# Substitutions at the interface of an antibody Fv and a desulfoferrodoxin-domain protein

The target was a bacterial protein containing a desulfoferrodoxin ferrous iron-binding domain.

Target sequence: MVEVIASCDTCEDTDLICCGEPMVLLEAKTADQGKEKHVPVVEKQDGGYLVKVGDVPHPMIEKHWITFIELRTKDAVYRKYLHPDQEPQAFFATEEEIVEVVSYCNIHGLWVA

The site consisted mainly of loops, bordered by strands. The binder was an antibody Fv, made up of heavy-chain (HC) and light-chain (LC) variable domains.

Starting design: VH: QVQLKESGPGLVAPSQSLSITCTVSGFSLSEYAVNWVRQPPGKGLEWLGMIGEYGIANYNSALKSRLSISKDNSKSQVFLKMNSLHTDDTARYYCARGARSSLAYWGQGTTLTVSS VL: DIQMTQSPASLSASVGETVTITCRASGNVHLHLAWYQQKQGKSPQLLVYYADYLADGVPSRFSGSGSGTQYSLKINSLQPEDFGSYYCQHLYKPPYTFGGGTKLEIK

A model of the two together, with the target as the first chain:
């Protein structure tokens, strides 16, 4: 997975290439569609936010897990990487107003709320 | 390699308090949850509680008033405390690592006998 | 709280037979269900996780199935080493309750 931090306005808007193949731009999904729940859910807590994935806990197994959760604010991006056998959640110690929260499933892609 | 080991007093009198320590290695307590499970002699497994990566504990509803689970991440130790012991608290006590899919890693367990 | 009702409580079977152990949850556990084997005097060992995935090293004669509130563990072609106790557990939301167990004895 590649994240483009900045791009050039005058560059050719062309493919990023991996192993001789063009990479596909992931578009975040906003509504759950299937067996597992992926849309992140935010719980405000003392000192920050607990972000859970999803309304029903997503599996966290070696072949199918939430690889990271992000909390995005006006001025910052906070990302926590997760591993199999961990809880599908992350705590973010910030009082900043949330702009969006993101989750990524290794099977089912990118999700935003 | 993931390992968990329980240590406790072995024998305790009724009405006293229990303290059992789970010492872990091969993983960080700031990243993984640890569960406590007991088994009375000749009986089934009973989930007692767990403590998550952020230090929040959950307890068996029937035992909640007598249980306390805490941890020290820097010492790689999880603590189970139980007050007001009865003879029917006699059991083998296990700690186990796991989350929403399974308890995949178990300690060998430590036996607690509650006897006058 | 979600309670797990496991059946049968005990089971006698011969080597080579196929047996099925079942667990019913009092509420939907959304595939967050594990099966364990426990031999006399030993710690429980994970057999199946997330309802139907075999743990590493578990023989393929074991299989898990189910969804919602009903789950099963099937053991094909029983071997002498399969006798012992079996437990289900849900891991959907605390408390993570166990089933009452099944003692499997060889005839």
């Amino acid at each position: 997975m590649v994240e483009v931090i900045a791009s050039c306005d005058t560059c050719e808007d062309t493919d990023l290439i991996c192993c001789g193949e063009p990479m596909v731009l992931l578009e975040a999904k906003t509504a759950d569609q299937g067996k597992e729940k992926h849309v992140p859910v935010v719980e405000k807590q003392d000192g920050g936010y607990l972000v859970k994935v999803g309304d029903v806990p997503h599996p966290m197994i070696e072949k199918h897990w939430i690889t990271f959760i992000e909390l995005r604010t006006k001025d910052a991006v906070y990302r926590k990487y997760l591993h199999p056998d961990q809880e599908p959640q992350a705590f973010f110690a910030t009082e900043e107003e949330i702009v969006e929260v993101v989750s990524y499933c290794n099977i089912h892609g990118l999700w935003v709320a | 390699q993931v390992q968990l080991k329980e240590s406790g007093p072995g024998l305790v009198a009724p009405s006293q308090s229990l303290s059992i320590t789970c010492t872990v290695s091969g993983f960080s307590l700031s990243e993984y949850a640890v569960n406590w499970v007991r088994q009375p002699p000749g009986k089934g497994l009973e989930w007692l509680g767990m403590i998550g990566e952020y230090g929040i504990a959950n307890y068996n509803s029937a035992l909640k008033s007598r249980l306390s689970i805490s941890k020290d991440n820097s010492k790689s130790q999880v603590f189970l405390k139980m007050n007001s012991l009865h003879t029917d608290d006699t059991a083998r006590y296990y700690c186990a690592r796991g989350a929403r899919s399974s308890l995949a890693y178990w300690g060998q367990g430590t036996t607690l006998t509650v006897s006058s | 709280d979600i309670q797990m009702t496991q059946s049968p409580a005990s089971l006698s079977a011969s080597v080579g037979e196929t047996v099925t152990i079942t667990c019913r949850a009092s509420g939907n556990v959304h595939l967050h269900l594990a099966w364990y084997q426990q031999k006399q005097g030993k710690s429980p060992q994970l057999l199946v996780y997330y309802a139907d995935y075999l743990a590493d090293g578990v023989p393929s004669r074991f299989s898990g199935s189910g969804s919602g509130t009903q789950y099963s563990l099937k053991i094909n072609s029983l071997q002498p080493e399969d006798f012992g106790s079996y437990y289900c557990q849900h891991l959907y939301k605390p408390p993570y309750t166990f089933g009452g167990g099944t003692k499997l004895e060889i005839k």

Numbering is sequential along each chain, and residues without an HC or LC label belong to the target. Every structure and outcome below was computed, and none was measured.

## 1. LC Y49->I

The framework residue LC Y49 rested against target I61. Introducing LC Y49->I into the starting design improved its predicted grip, and this mutant became the current lead. The isoleucine still met I61, while LC Y50 exchanged its own I61 contact for a hydrogen bond to E36. The smaller side chain may have let its neighbour settle differently.

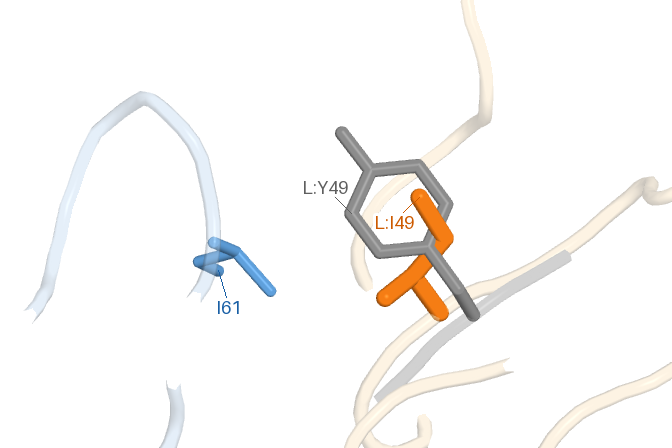
LC Y49->I beside I61, with the old side chain in gray, the new one in orange and the target in blue. In every panel, a dashed line is a polar contact in that particular model; the discussion ignores those that don't recur across predictions.

## 2. HC R100->W

In CDR-H3, HC R100 lay against P57, E87 and P88 and formed a salt bridge with E87. Relative to the current lead, HC R100->W was predicted to strongly disfavor complex formation. Tryptophan touched the same residues, but the salt bridge disappeared, as did the contact of HC A99 with E87. Bulk apparently could not replace charge pairing.

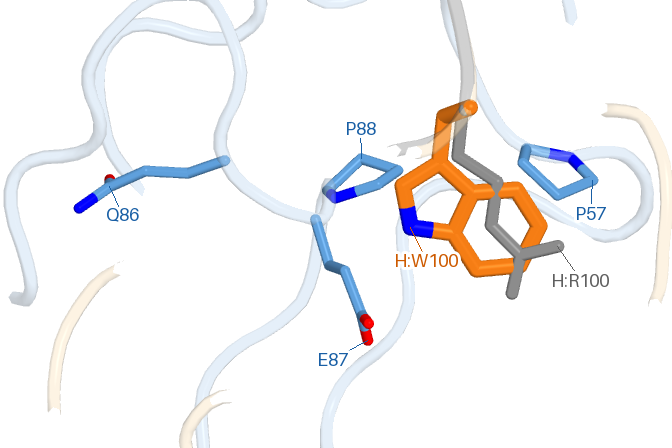
HC R100->W with target P57, Q86, E87 and P88.

## 3. HC S101->V

The adjacent HC S101 was hydrogen-bonded to the M60 backbone. What HC S101->V did was sharply reduce predicted binding. Valine lay against M60 without bonding to it, and LC Y50 lost its bond to E36. The position probably needed a hydroxyl to satisfy nearby polar groups.

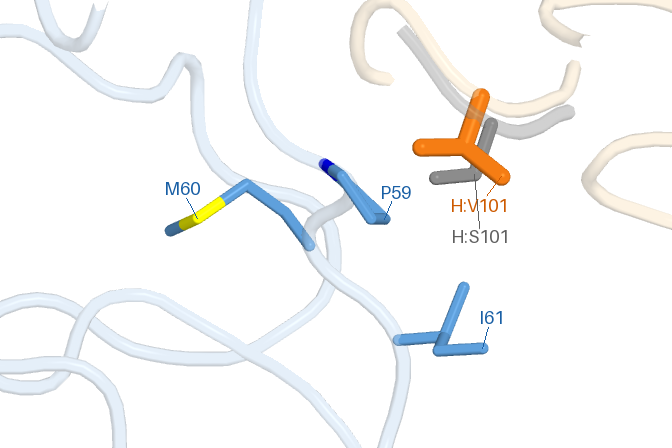
HC S101->V with target P59, M60 and I61.

## 4. HC Y32->F

HC Y32, in CDR-H1, leaned on D85 and Q86. With HC Y32->F, computed binding was essentially unaffected, and the substitution was not kept. Phenylalanine preserved both contacts, although LC H32 no longer rested on P57. The tyrosine hydroxyl seemed dispensable.

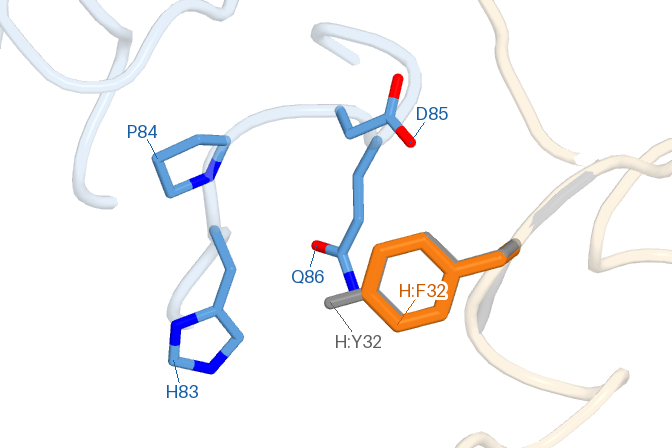
HC Y32->F with target H83, P84, D85 and Q86.

## 5. HC Y54->S

In CDR-H2, HC Y54 contacted the strand residues L50 and F91 and hydrogen-bonded to the F91 backbone. HC Y54->S rendered the modelled binder less sticky toward the target. Serine made no lasting contact, and HC E53 lost touch with E87. It was probably too short to reach this hydrophobic patch.

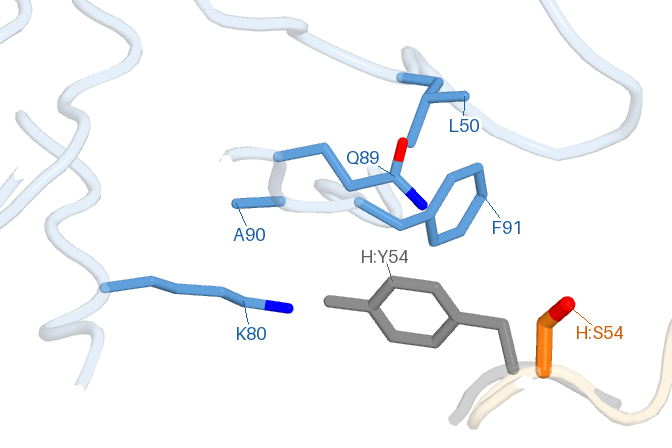
HC Y54->S with target L50, A90 and F91.

## 6. HC A99->G + LC H30->Y + LC Y96->R

HC A99 (CDR-H3) contacted E87, LC H30 (CDR-L1) contacted V56, and LC Y96 (CDR-L3) only grazed E87. Predicted affinity improved with the three substitutions, and all were carried forward.

LC R96 formed a salt bridge with E87, LC Y30 stayed on V56, and HC G99 brushed D85 and E87. HC R100 reached M60, and both it and HC S101 gained backbone hydrogen bonds to D85, while HC E53 lost E87 and LC Y50 lost E36. Added charge pairing and a more flexible loop were plausible causes, but no substitution was tested alone.

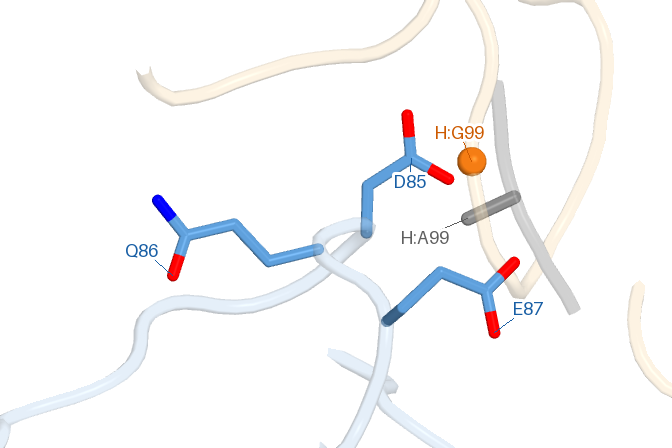
HC A99->G with target D85, Q86 and E87.

## 7. HC Y54->R + HC S101->Y + LC Y50->W

HC Y54 engaged A90 and F91, HC S101 bonded to M60 and D85, and LC Y50 (CDR-L2) lay on P59 and I61. Grafting these substitutions onto the current lead greatly loosened its predicted grip. The mutant could not be placed reliably on the target, so its contacts offered no explanation.

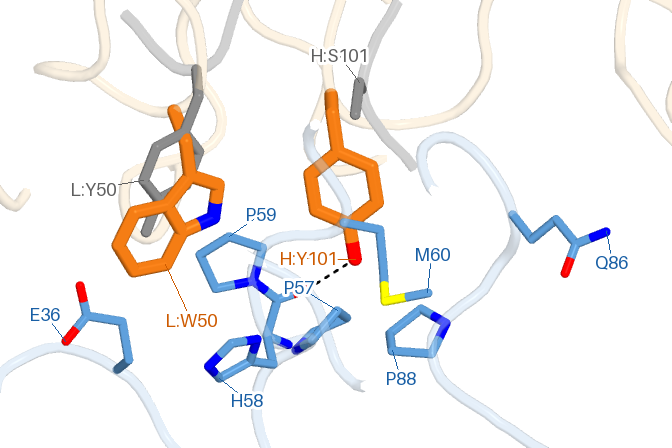
HC S101->Y + LC Y50->W with target residues including E36, P59, M60 and Q86.

## 8. HC L103->R

HC L103, in CDR-H3, had no consistent partner on the target. Relative to the current lead, HC L103->R was predicted to favor complex formation, and it was retained. The arginine formed a salt bridge with E62, suggesting that its length and charge recruited another acidic residue.

The loop's other contacts also shifted. HC R100 left P88, settled against D85 and gained a main-chain bond with M60. HC S101 gave up its M60 bond and now bonded to E62 and D85.

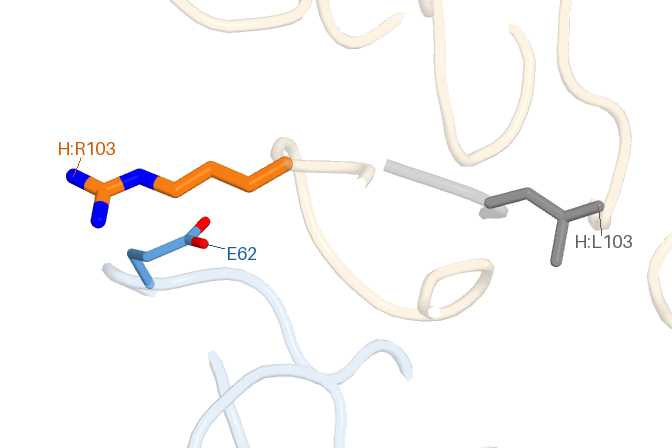
HC L103->R beside target E62, with the old binder laid onto the new pose.

## 9. HC R100->V + HC S101->N + LC I49->W

HC R100 engaged P57, M60, D85 and E87, HC S101 engaged E62, P84 and D85, and LC I49 now only skimmed I61. What these substitutions did together was severely reduce predicted binding.

Valine touched P57 and P88, asparagine M60, and tryptophan I61. The polar bonds of both replaced HC residues vanished, along with those from HC G99 to D85 and HC S102 to E62. Disruption of this network was the likely cause, though individual effects could not be separated.

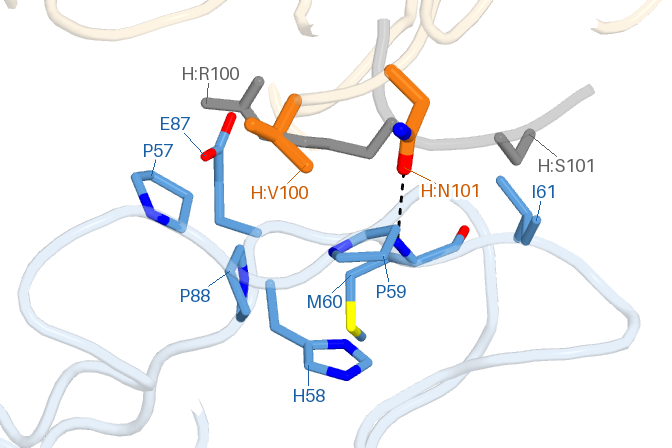
HC R100->V + HC S101->N with target residues including P57, M60, E87 and P88.

## 10. LC L31->M

LC L31, in CDR-L1, lay alongside K35. In the case of LC L31->M, modelled binding was about the same, and leucine was kept. Methionine, similarly nonpolar, maintained the contact. The HC R103 salt bridge to E62 was lost without evident cost, so that bridge alone may not explain the gain in mutant 8.

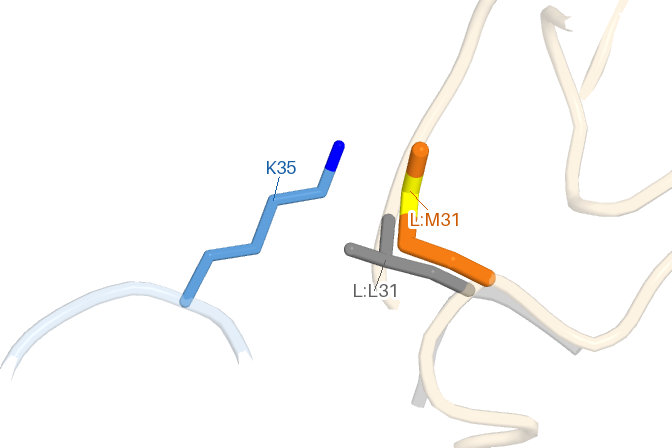
LC L31->M beside target K35.

## 11. HC Y32->L + LC Y50->E + LC R96->Y

HC Y32 contacted D85 and Q86, LC Y50 contacted K35 and P59, and LC R96 paired with E87. The combined substitutions rendered the binder far less adherent in the predictions.

Leucine kept both contacts, glutamate kept only P59, and the restored tyrosine scarcely reached E87. HC E53, HC G99 and HC R100 lost their links to Q89, D85 and P57, respectively. Removing a positive charge and adding a negative one probably suited this acidic site poorly, although neither change was isolated.

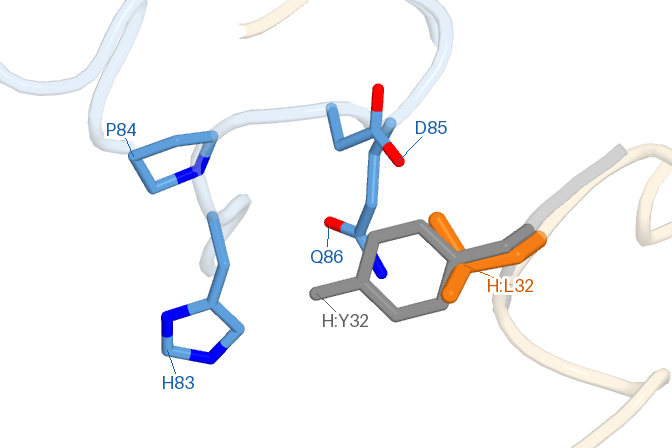
HC Y32->L with target H83, P84, D85 and Q86.

## 12. LC Y30->S

LC Y30 sat against V56. Predicted affinity was compromised by LC Y30->S. Serine made only glancing contact with V56, while HC G99 lost its bond to D85 and HC R103 its bridge to E62. A larger side chain presumably covered the nonpolar valine better.

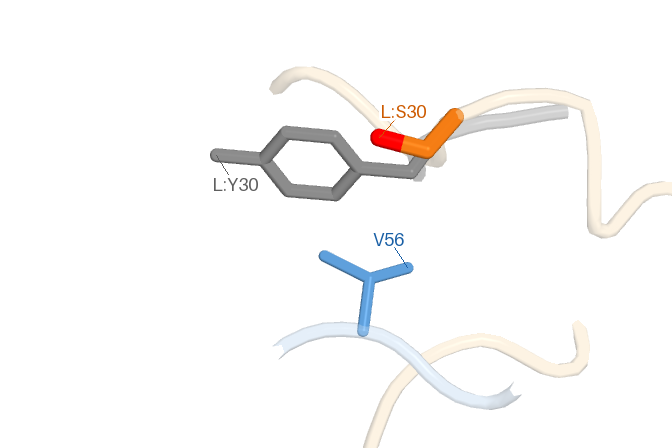
LC Y30->S beside target V56.

## 13. LC Y92->L

LC Y92, in CDR-L3, spanned V56 and P57. Grafting LC Y92->L onto the current lead left its computed grip essentially unchanged, and the mutant was not adopted. Leucine touched only V56, suggesting that the ring and its P57 contact added little.

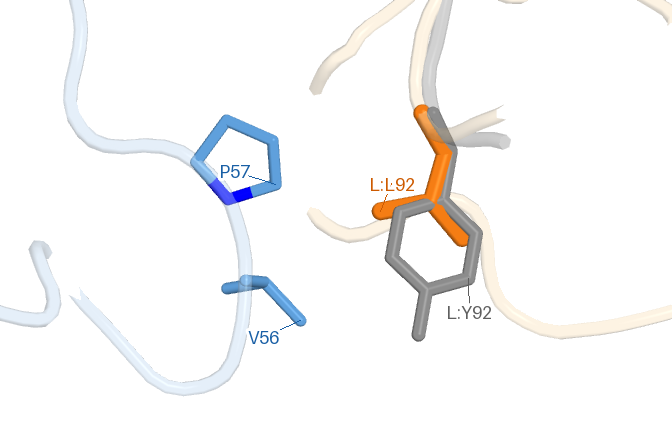
LC Y92->L with target V56 and P57.

## 14. HC E53->Y

HC E53, in CDR-H2, hydrogen-bonded to Q89. Relative to the current lead, HC E53->Y was predicted to disfavor complex formation. Tyrosine merely brushed Q89, and HC Y54 lost contact with A90. Besides forfeiting the bond, the bulky ring may have disturbed its neighbour.

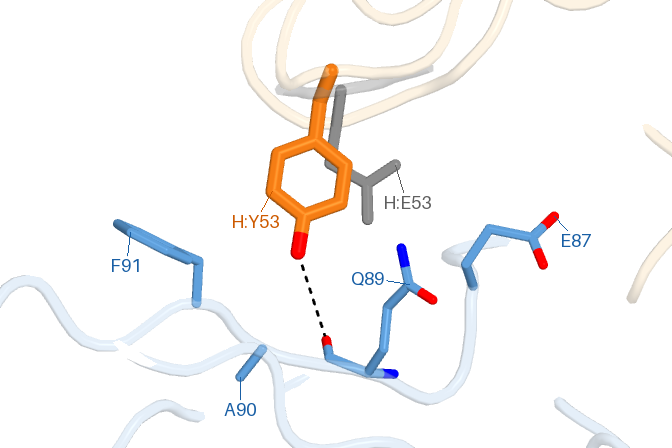
HC E53->Y with target E87, Q89, A90 and F91.

## 15. LC H32->F

LC H32, in CDR-L1, rested on P57 and hydrogen-bonded to its backbone. The effect of LC H32->F was to reduce predicted binding. Phenylalanine retained the contact, but its ring had no donor for the backbone carbonyl, which probably accounted for the loss.

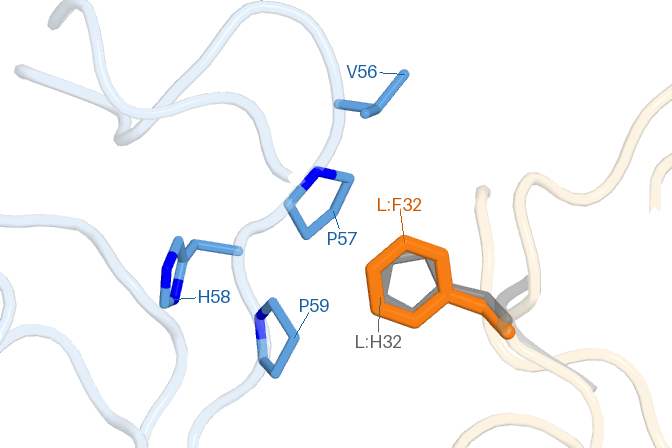
LC H32->F with target V56, P57, H58 and P59.

## 16. HC Y54->W + HC R100->S + HC S101->R

HC Y54 covered L50, A90 and F91, while HC R100 and HC S101 between them bonded to M60, E62, D85 and E87. With these substitutions, computed binding suffered heavily. No trustworthy arrangement of the complex emerged, so the loss could not be traced to a particular contact or substitution.

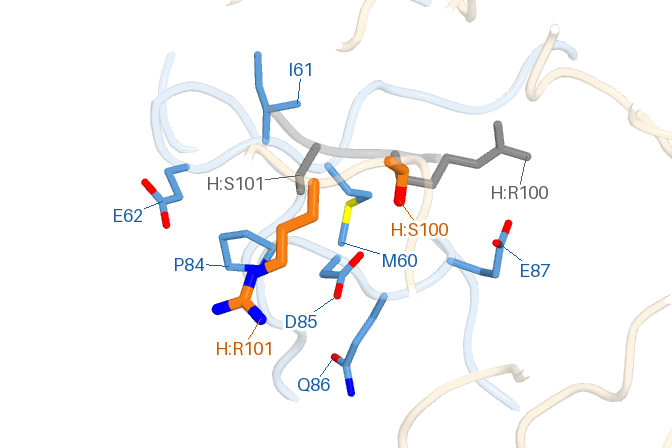
HC R100->S + HC S101->R with target residues including M60, E62, D85 and E87.

## 17. HC R100->Y

HC R100 touched P57, bonded through its backbone to M60 and D85, and paired with E87. HC R100->Y rendered the modelled binder less sticky toward the target.

Tyrosine kept the backbone bonds and touched Q86 and P88 instead of P57, but offered E87 a hydrogen bond in place of the salt bridge. HC E53 left Q89 and approached the like-charged E87, and the bonds from HC G99 to D85 and HC S101 to E62 were lost. As with tryptophan, the missing positive charge was the likely cause.

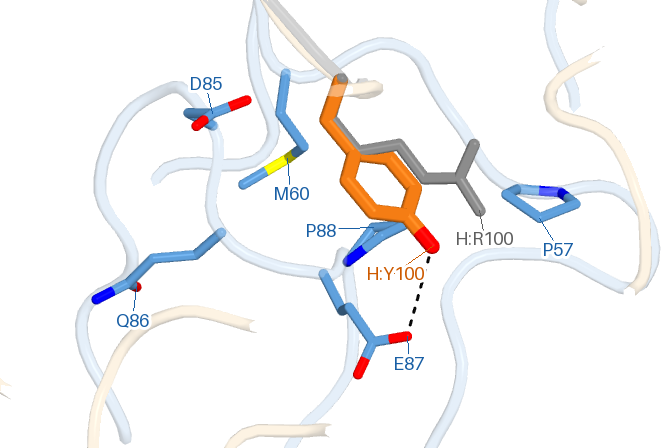
HC R100->Y with target P57, M60, D85, Q86, E87 and P88.

## The final design and what the predictions favored

The best design was mutant 8, which carried HC A99->G + HC L103->R + LC H30->Y + LC Y49->I + LC Y96->R. It was predicted to bind far better than the starting design, and its interface was modelled with confidence.

Final design: VH: QVQLKESGPGLVAPSQSLSITCTVSGFSLSEYAVNWVRQPPGKGLEWLGMIGEYGIANYNSALKSRLSISKDNSKSQVFLKMNSLHTDDTARYYCARGGRSSRAYWGQGTTLTVSS VL: DIQMTQSPASLSASVGETVTITCRASGNVYLHLAWYQQKQGKSPQLLVIYADYLADGVPSRFSGSGSGTQYSLKINSLQPEDFGSYYCQHLYKPPRTFGGGTKLEIK

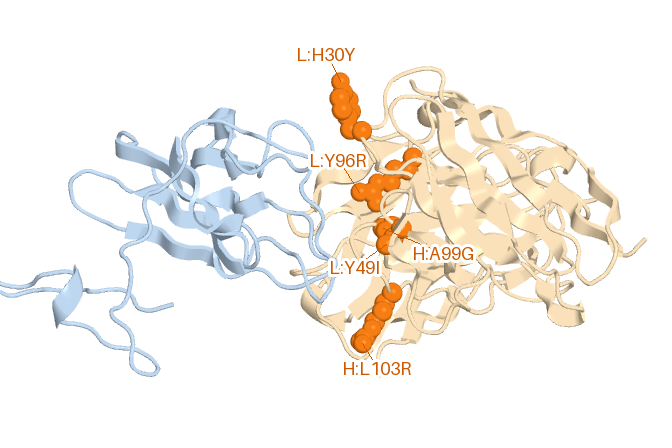
The final complex, with the target in pale blue, the binder in pale orange and side chains that differ from the start as orange spheres.

The predictions favored arginines facing the target's acidic loops: HC R100 and LC R96 at E87, and HC R103 at E62. The evidence was firmest for HC R100, whereas LC R96 was changed only in combinations. HC R97 also paired with D85 but was never varied. Within CDR-H3, the small, polar HC S101 supported hydrogen bonding to E62 and D85.

Around this core, the models preferred HC Y54 on the patch formed by L50, A90 and F91, LC Y30 over V56, and isoleucine over tyrosine at LC position 49. They also favored side chains able to hydrogen-bond to Q89 and the P57 backbone, supplied by HC E53 and LC H32. HC Y32, LC L31 and LC Y92 each tolerated a nonpolar replacement without gain.

The changes to avoid, on these predictions, were trading the charge of HC R100 for aromatic bulk, replacing HC S101 or LC H32 with nonpolar residues, placing a bulky ring at HC E53, and shrinking HC Y54 or LC Y30 to serine.